# Nanobody mutants against a Jeotgalibacillus DUF1033 family protein

The nanobody covers two chemically distinct patches on its target, a DUF1033 family protein from Jeotgalibacillus. One mixes acidic loops with exposed tryptophan and leucine side chains, and meets mainly CDR1 and CDR2. The other is a strand rich in lysine and arginine, along which CDR3 pairs backbone to backbone. All structures and outcomes here are computed predictions, untested by experiment.

Target sequence: MWRIVQLKSDAEPWWFLDGWESDIVKEWTFETKKDSFTFYKELMEEQLLKYEKVRVKRGTQSAFWNADEFFFCDDCDEDLQVYHGFILFQQQMPFTKNHMTDDEKRFFDSIFTQQKEA

Starting nanobody: EVQLVESGGGLVQPGGSLRLSCAASGRTYRIRYMAWYRQAPGKGRELVAGISRSGRTIYADSVKGRFTISRDNAKNTLYLQMNSLRPEDTAVYYCAAAVIGRTDVVIDEDDDFDYWGQGTLVTVSS

In silico complex, binder last:
């Protein structure tokens, strides 16, 4: 079982702060690795058109944002950055570079470097 | 730039308490996320607790219920209250900070933190 989750939060997805699951706004499930990888690539390409900034860690944990999208935090008396995060799961575990073949690493690396070259 | 300086380490008996502080200076408005890590002799560095700018936290299972992370954004100071200390808590404790990225695209970054303190030693011994 493969799963992609989309989060909306004041924190990037890779921190996994307590209660992070409540930030999930959308998810997709797939029976095969191949289908999940194809969908992930298309999903990232869509986000690259919407957002000016992106940070990717461990190949598959991504945060997208626009600097002018924030919310005011009453408790901290300041504006906080809104992040749109994405995580790819294999079963219950994040699927990251440590679990990838060399071909898979190249696949995920190419998603963002191809966009930069274009 | 951001500089991080830890303090509050020392020798304490099992069951005792310590409070660590980490003072941040420089361009502290860029700090998004702060954490405490520790490294015991012969072991790798491990997360103890982390806290976001809005106050959301995470704790290692080994310290839940005994340690409390907090931050004072006005003073740019991170704290770790350590209660019910055990010999296995003996380690060098490090403060770490992650800042808002300035470049539009950053890919395949392995290190989650941009700045580290020099560490403060905590020894729990009877």
């Amino acid at each position: 079982m493969w799963r992609i989750v989309q989060l909306k939060s004041d924190a990037e997805p890779w921190w996994f702060l307590d209660g992070w699951e409540s930030d999930i706004v959308k998810e997709w499930t797939f029976e095969t690795k191949k289908d999940s990888f194809t969908f992930y690539k298309e999903l990232m390409e869509e986000q690259l058109l919407k957002y000016e900034k992106v940070r990717v860690k461990r190949g598959t944990q991504s945060a997208f944002w626009n600097a002018d999208e924030f919310f005011f935090c009453d408790d901290c008396d300041e504006d906080l950055q809104v992040y749109h995060g994405f995580i790819l799961f294999q079963q219950q575990m994040p699927f990251t570079k440590n679990h990838m073949t060399d071909d898979e690493k190249r696949f995920f690396d190419s998603i963002f470097t191809q966009q930069k070259e274009a | 730039e951001v500089q991080l300086v830890e303090s509050g380490g020392g020798l304490v008996q099992p069951g005792g308490s310590l409070r660590l502080s980490c003072a941040a200076s420089g361009r502290t408005y860029r700090i998004r996320y702060m954490a405490w890590y520790r490294q015991a002799p012969g072991k790798g560095r491990e997360l103890v607790a982390g806290i976001s700018r809005s106050g959301r936290t995470i704790y290692a299972d080994s310290v839940k219920g005994r340690f409390t992370i907090s931050r004072d954004n006005a003073k740019n100071t991170l704290y770790l209250q350590m209660n019910s200390l055990r010999p296995e808590d003996t380690a060098v404790y490090y403060c770490a900070a992650a800042v808002i990225g300035r470049t539009d695209v950053v890919i395949d970054e392995d290190d989650d933190f941009d700045y580290w303190g020099q560490g403060t030693l905590v020894t729990v011994s009877s």

Numbering is sequential along each chain and follows no antibody scheme. All mutations are in the binder. Each mutant is built on and compared with the best design so far, and its mutations carry forward only if it ranks better.

## p.Arg32Asn

The CDR1 mutant p.Arg32Asn ranks far better than the start and is carried forward. Arginine only grazes target Leu80, Gln81 and Tyr83, whereas asparagine hydrogen-bonds to target Glu12, suggesting that a short polar group fits this acidic loop better. Binder Asn73 and Arg102 also gain hydrogen bonds to target Glu78 and Lys53, respectively, while binder Glu109 loses its backbone bond to target Val56.

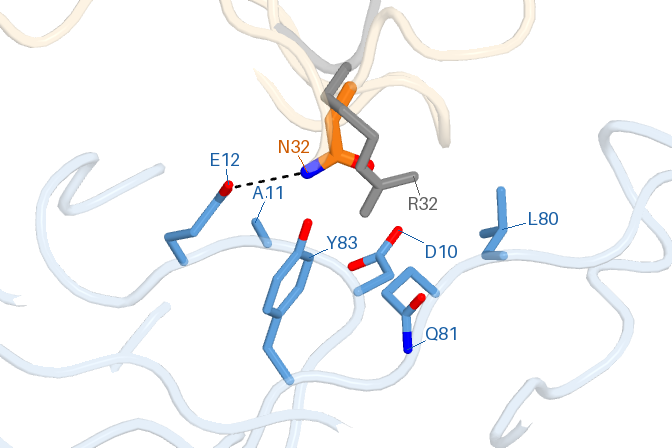
Close-up of p.Arg32Asn, with the old side chain gray, the new one orange and target residues, including Glu12, Leu80, Gln81 and Tyr83, blue. Throughout, dashed lines are the polar contacts of just the one model drawn; the text goes by what most predictions agree on, which may be fewer bonds.

## p.Ser52Phe/p.Ser54Met

With p.Ser52Phe/p.Ser54Met, the design ranks far worse. In CDR2, Ser52 lies at the fringe of target Asp10 and Leu17, and Ser54 hydrogen-bonds to that aspartate. The mutant cannot be placed reliably on the target, so its contacts are unknown. The larger, nonpolar side chains may crowd this spot.

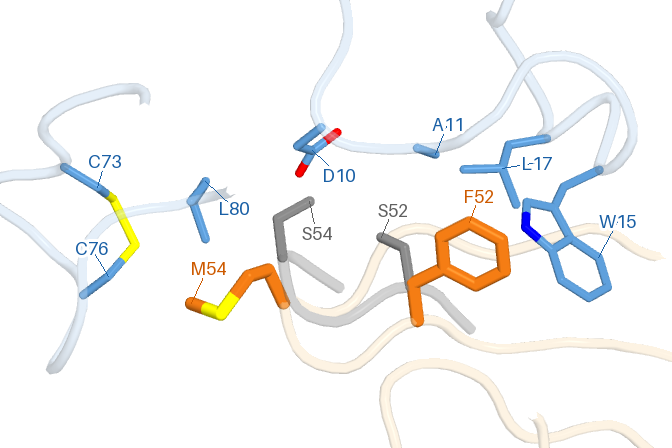
The p.Ser52Phe/p.Ser54Met sites with target Asp10, Trp15, Leu17 and Leu80.

## p.Asp108Leu

The CDR3 mutation p.Asp108Leu is predicted to destabilize the complex. Leucine keeps the backbone pairing with target Val56 and still rests against target Lys57, but cannot form aspartate's salt bridge to that lysine. A nonpolar side chain probably suits this basic surface poorly.

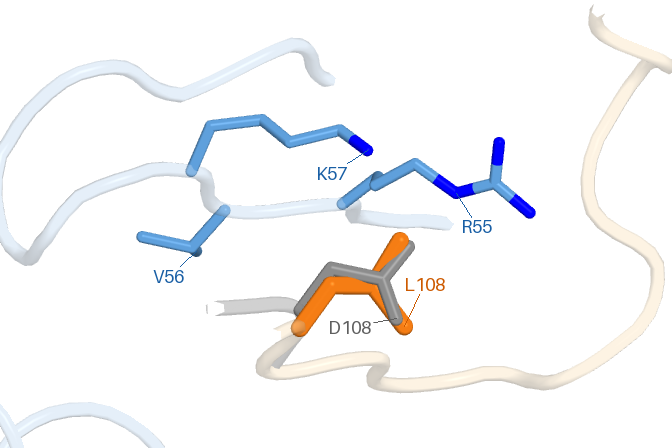
The p.Asp108Leu site with target Arg55, Val56 and Lys57.

## p.Thr57Val

The ranking is essentially unchanged by p.Thr57Val. This CDR2 residue bonds to target Asp18 backbone to backbone, and the similarly shaped valine does the same. The threonine hydroxyl appears dispensable.

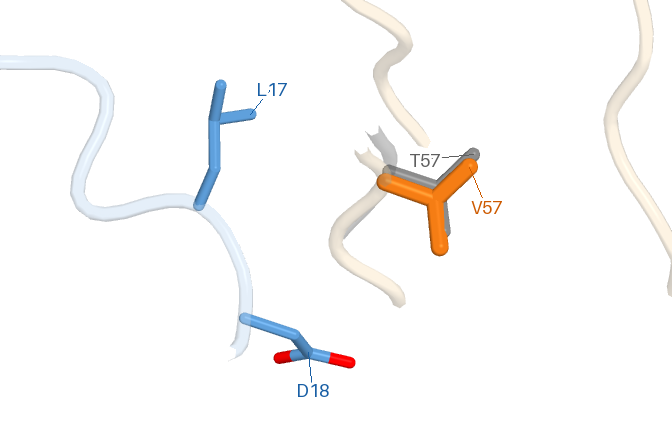
The p.Thr57Val site with target Leu17 and Asp18.

## p.Arg102Asp/p.Val105Leu

The CDR3 pair p.Arg102Asp/p.Val105Leu ranks better and joins p.Arg32Asn in the best design so far. Binder residue 102 keeps its backbone hydrogen bond to target Lys53, and a negative charge may be more comfortable near that lysine. Leucine retains valine's packing against target Val54 and also reaches target Phe112. Either mutation could account for the gain, which comes although binder Asn73 loses its bond to target Glu78.

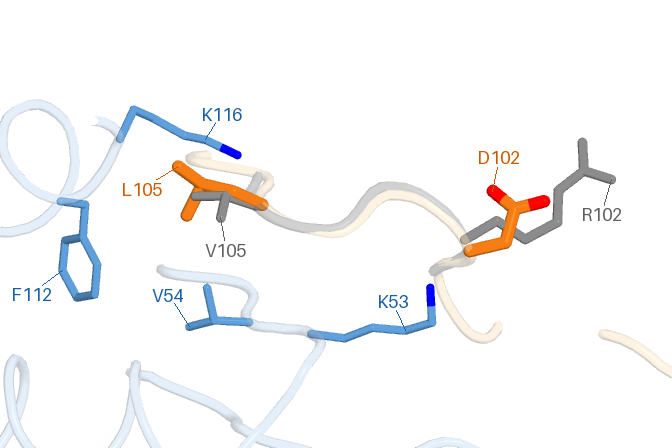
The p.Arg102Asp/p.Val105Leu sites with target Lys53, Val54 and Phe112.

## p.Gly101Ser/p.Thr103Glu

The mutant p.Gly101Ser/p.Thr103Glu ranks about level with the best design so far. In CDR3, serine packs against target Trp65, which glycine scarcely reaches, while glutamate only skims target Lys53, as threonine does. Binder Asn73 regains its bond to target Glu78. The added contacts bring no evident benefit.

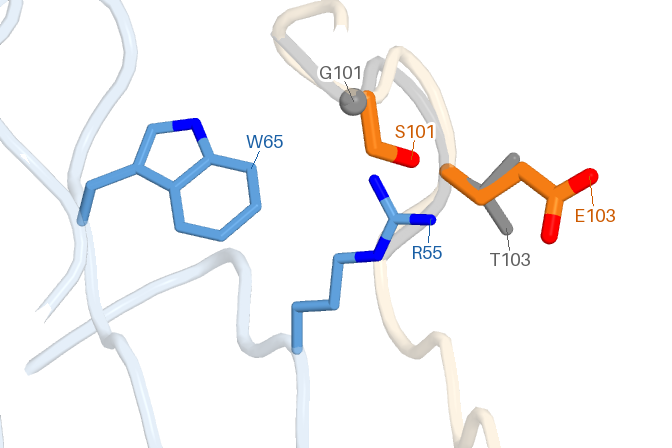
The p.Gly101Ser/p.Thr103Glu sites with target Arg55 and Trp65.

## p.Arg56Tyr/p.Ile58Pro

A large destabilization is predicted for p.Arg56Tyr/p.Ile58Pro in CDR2. Arginine forms salt bridges with target Asp10 and Asp23 and a hydrogen bond with target Ser9. Tyrosine gives these up, lying against target Leu17 and Asp18 and bonding to the latter's backbone. Proline loses isoleucine's contact with target Leu17 and may distort the loop, since binder Thr57 no longer pairs with target Asp18. Farther away, binder Asp108 loses its packing, and Asp112 its salt bridge, with target Lys57.

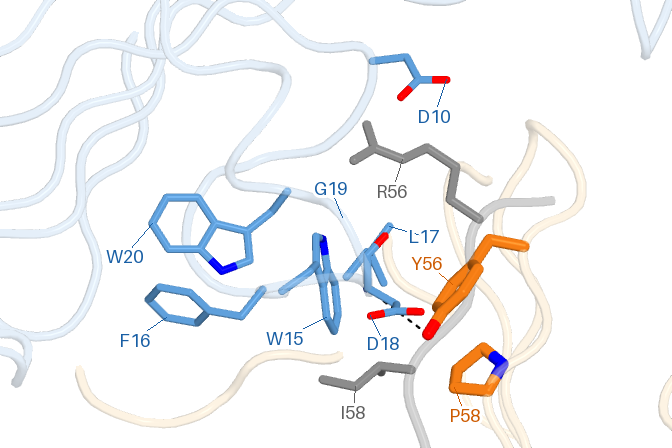
The p.Arg56Tyr/p.Ile58Pro sites with target Asp10, Leu17 and Asp18.

## p.Tyr33Arg/p.Ile58Arg

The double mutant p.Tyr33Arg/p.Ile58Arg ranks worse. In CDR1, Tyr33 covers target Trp15 and Leu17. Its replacement trades Leu17 for target Ala11, bonds to the backbone of target Asp10 and forms a salt bridge with target Glu12. Binder Arg58 keeps isoleucine's contact with target Leu17 and adds Phe16, while binder Asp108 stops packing against target Lys57. The cost of placing charges on a hydrophobic patch may outweigh the new contacts.

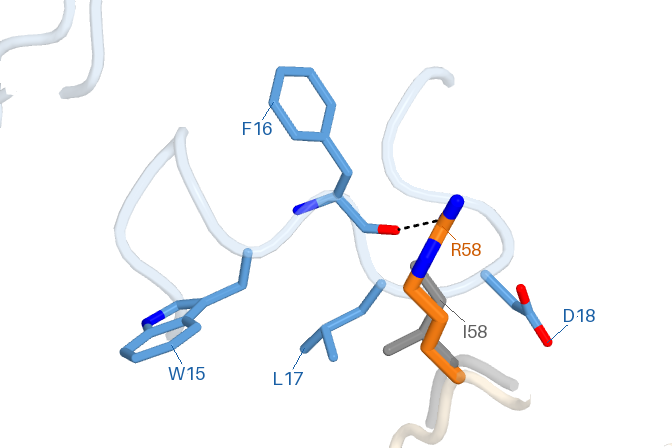
The p.Ile58Arg site with target Trp15, Phe16, Leu17 and Asp18.

## p.Thr103Glu

On its own, p.Thr103Glu makes no appreciable difference to the ranking. Both side chains only brush target Lys53, so the added charge finds no firm partner. Binder Asp108 loses its packing against target Lys57 at no apparent cost.

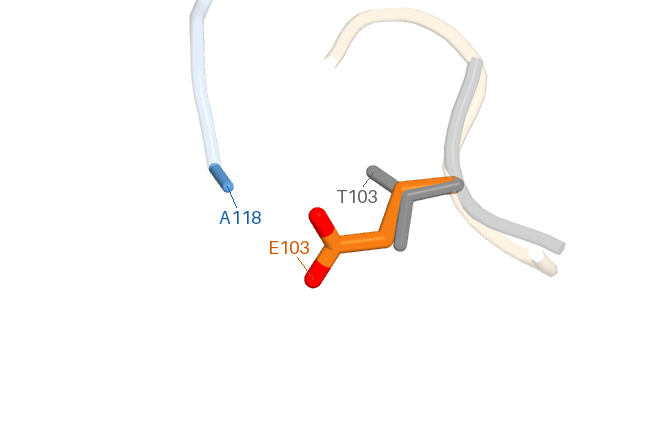
The p.Thr103Glu site with target Ala118.

## p.Tyr33Val

The mutant p.Tyr33Val ranks about the same. Valine keeps tyrosine's contact with target Trp15 but falls short of Leu17. Binder Arg56 gains a hydrogen bond to the backbone of target Gly19, and binder Asn73 to target Glu78. A smaller hydrophobic residue seems sufficient here.

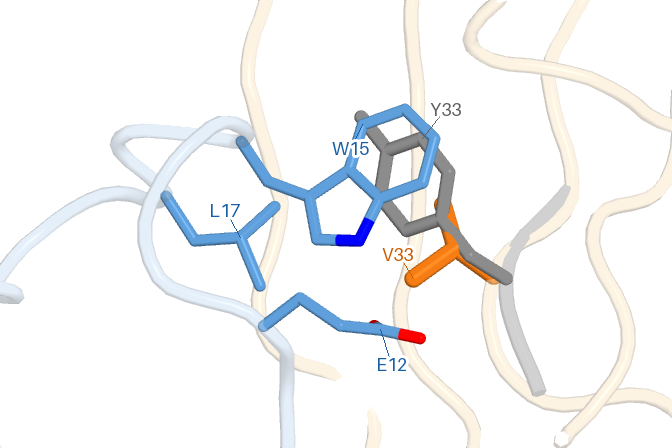
The p.Tyr33Val site with target Glu12, Trp15 and Leu17.

## p.Ser54Phe/p.Val99Ala

The pair p.Ser54Phe/p.Val99Ala ranks far worse. Phenylalanine exchanges serine's hydrogen bond to target Asp10 for packing against target Cys76 and Leu80, and binder Arg53 loses its own contact with that leucine. In CDR3, Ala99 makes a backbone hydrogen bond to target Arg55, which valine hardly meets, while binder Glu109 loses its salt bridge to target Lys97. Bulk at binder position 54 is a plausible cause, though it is not isolated.

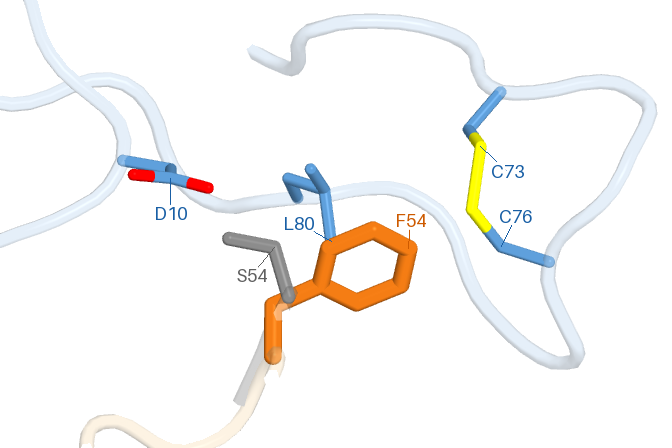
The p.Ser54Phe site with target Asp10, Cys73, Cys76 and Leu80.

## p.Arg56Tyr/p.Ile107Trp

Together, p.Arg56Tyr/p.Ile107Trp are predicted to destabilize the complex. Tyrosine stays against target Leu17 but loses arginine's polar links to target Ser9, Asp10 and Asp23. In CDR3, tryptophan settles against target Val56 and Phe112, which isoleucine only grazes, and binder Glu109 loses its bridge to target Lys97. The added packing apparently cannot make up for the lost charge pairing.

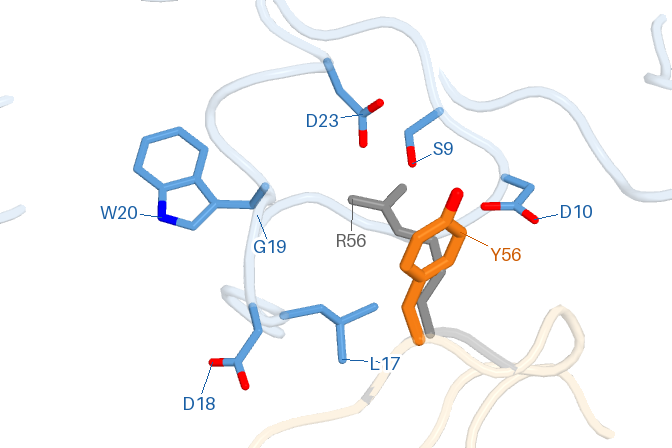
The p.Arg56Tyr site with target Ser9, Asp10, Leu17 and Asp23.

## p.Ser54Tyr/p.Leu105Tyr

A worse ranking follows p.Ser54Tyr/p.Leu105Tyr. Binder Tyr54 lies against target Asp10, Glu78 and Leu80 and bonds to the Gln81 backbone, but lacks serine's hydrogen bond to Asp10. Binder Tyr105 leaves target Val54 and Phe112 for Gln115.

Elsewhere, binder Asn32 gains a bond to target Tyr83, but binder Arg53, Val106 and Asp108 lose contacts with target Leu80, Val56 and Arg55, respectively. Either ring may be too large to fit without shifting its neighbours.

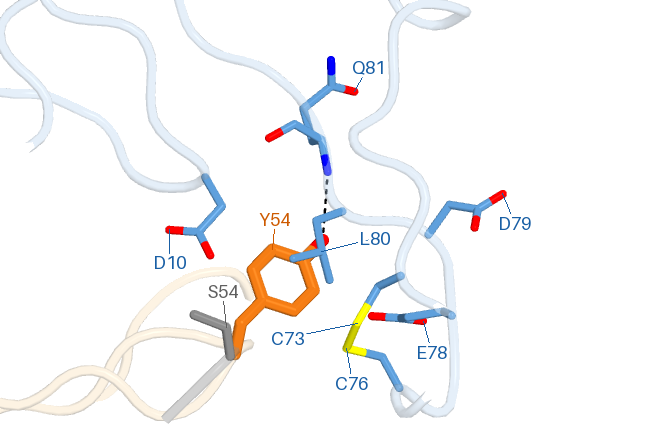
The p.Ser54Tyr site with target Asp10, Glu78, Leu80 and Gln81.

## p.Tyr33Met/p.Val106Tyr

Predicted stability holds steady with p.Tyr33Met/p.Val106Tyr. Methionine covers target Trp15 and Leu17 as tyrosine does. In CDR3, Tyr106 gives up valine's backbone pairing with target Val54 and Val56 and its packing against Arg55, keeping only slight contact with Val54. Binder Asp108 loses its bridge to target Arg55, and binder Asn73 bonds to target Glu78. The contacts do not explain why these losses cost so little.

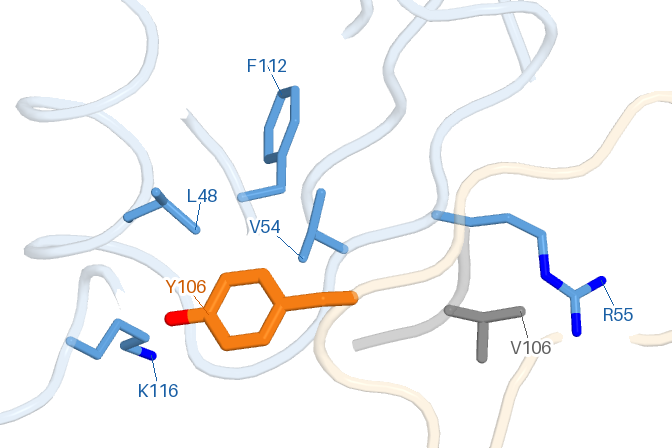
The p.Val106Tyr site with target Val54, Arg55 and Phe112.

## p.Ile58Asp/p.Glu109Tyr

The mutant p.Ile58Asp/p.Glu109Tyr ranks worse. Aspartate still touches target Leu17 but brings a like charge close to target Asp18. Binder Glu109, although itself near target Asp109, forms a salt bridge with target Lys97 and a backbone bond with target Arg58. Tyrosine loses both and merely skims the lysine. Repulsion in CDR2, lost pairing in CDR3 or both could be responsible.

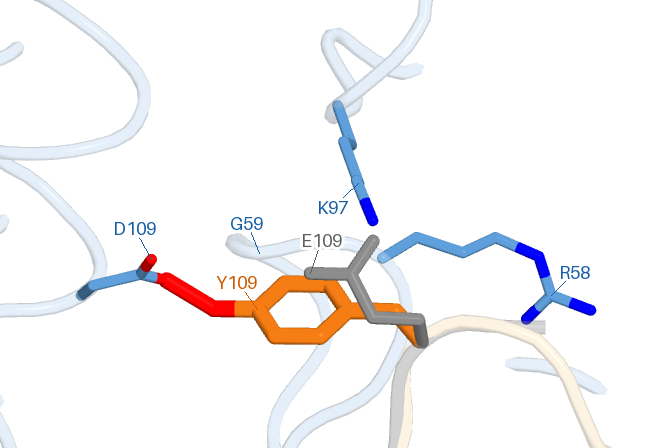
The p.Glu109Tyr site with target Arg58, Lys97 and Asp109.

## p.Gly101Ser

Alone, p.Gly101Ser leaves the ranking about where it is. Serine again turns glycine's glancing contact with target Trp65 into packing, and binder Ile100 joins it there. Covering this tryptophan seems to add little by itself.

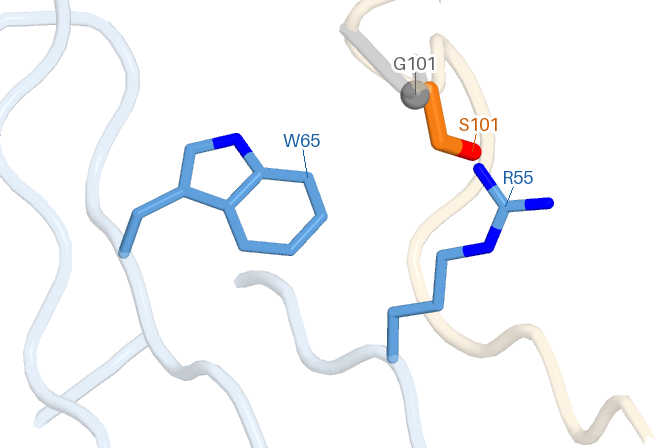
The p.Gly101Ser site with target Arg55 and Trp65.

## p.Gly101Ser/p.Phe113Ala

The CDR3 pair p.Gly101Ser/p.Phe113Ala is predicted to stabilize the complex, and both mutations are carried forward. Serine packs against target Trp65 as before. Alanine loses phenylalanine's contact with target Trp15 and makes no lasting contact of its own. Binder Asp112 also loses its packing against that tryptophan and its bridge to target Lys57.

Since p.Gly101Ser alone is neutral, the gain points to p.Phe113Ala, at least alongside Ser101. The contacts do not account for it.

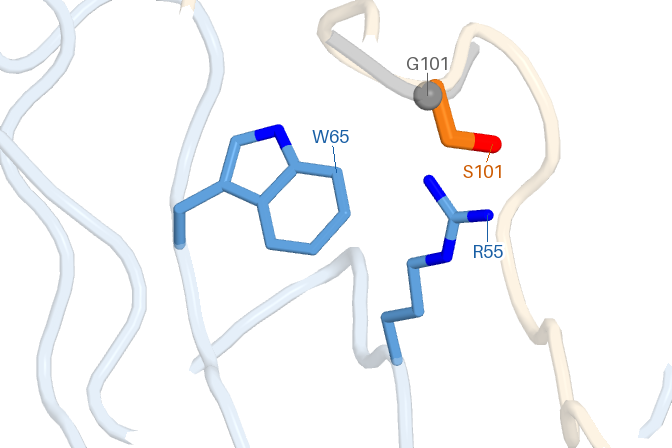
The p.Gly101Ser site in this mutant, with target Arg55 and Trp65.

## p.Asp104Arg/p.Asp108Ser

No clear change in rank comes from p.Asp104Arg/p.Asp108Ser. Both CDR3 residues keep their backbone pairing, with target Val54 and Val56 respectively. Arginine loses the salt bridge to target Lys53. Serine loses those to target Arg55 and Lys57, but still packs against the latter and adds a backbone bond to target Arg58.

Binder Ile100 gains contact with target Gln81 and binder Asp112 a backbone bond to target Lys57, while binder Asp102 loses its bond to target Lys53. The new contacts may offset the lost salt bridges.

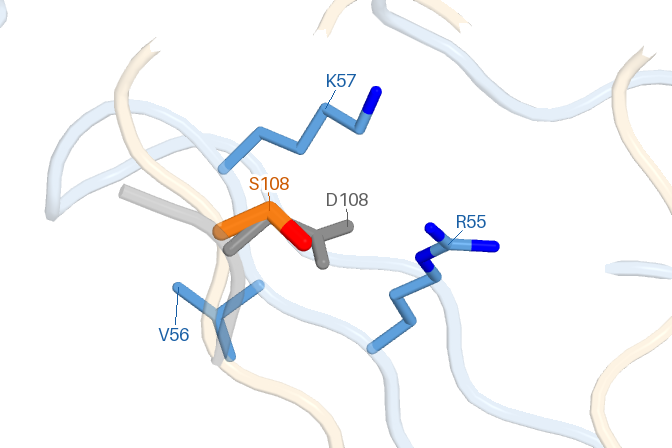
The p.Asp108Ser site with target Arg55, Val56 and Lys57.

## p.Arg32Asn/p.Gly101Ser/p.Arg102Asp/p.Val105Leu/p.Phe113Ala

This combination is the best of the series. It ranks far better than the start, and its interface is predicted with confidence.

Final nanobody: EVQLVESGGGLVQPGGSLRLSCAASGRTYRINYMAWYRQAPGKGRELVAGISRSGRTIYADSVKGRFTISRDNAKNTLYLQMNSLRPEDTAVYYCAAAVISDTDLVIDEDDDADYWGQGTLVTVSS

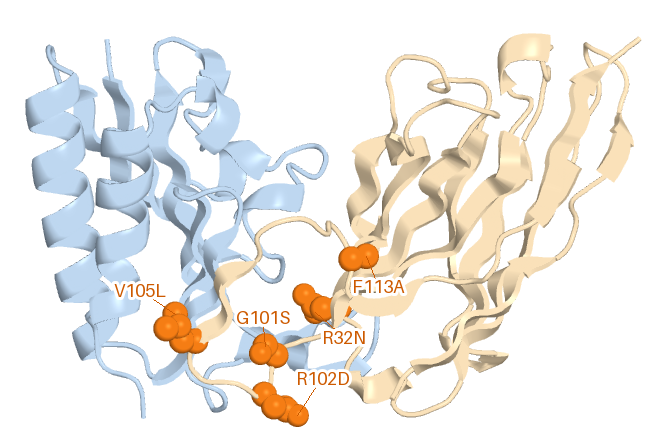
The whole final complex, with the target pale blue, the binder pale orange and side chains that differ from the start as orange spheres.

On the target's acidic patch, the predictions favor well-placed polar groups: binder Asn32 facing target Glu12, a small Ser54 facing target Asp10, and Arg56 bridging target Asp10 and Asp23. Binder Arg53, never varied, pairs with target Glu78. Over target Trp15 and Leu17, they favor uncharged, hydrophobic side chains, with isoleucine at binder position 58 and tyrosine, valine or methionine at 33.

Along the basic strand, they favor a broadly acidic CDR3 that pairs through its backbone, with Asp102 near target Lys53, Leu105 against target Val54 and Glu109 facing target Lys97. Individual salt bridges can be traded, but binder position 108 fares better polar than as leucine. Alanine is preferred to phenylalanine at 113 alongside Ser101, and positions 57 and 103 tolerate the changes tried.

The predictions argue against bulky residues at binder positions 52 and 54, tyrosine at 56 or 105, arginine at 33, and proline or a charge at 58, although each of these warnings rests on double mutants. Extra packing is generally a poor trade when it comes at the expense of CDR2's polar links to target Asp10.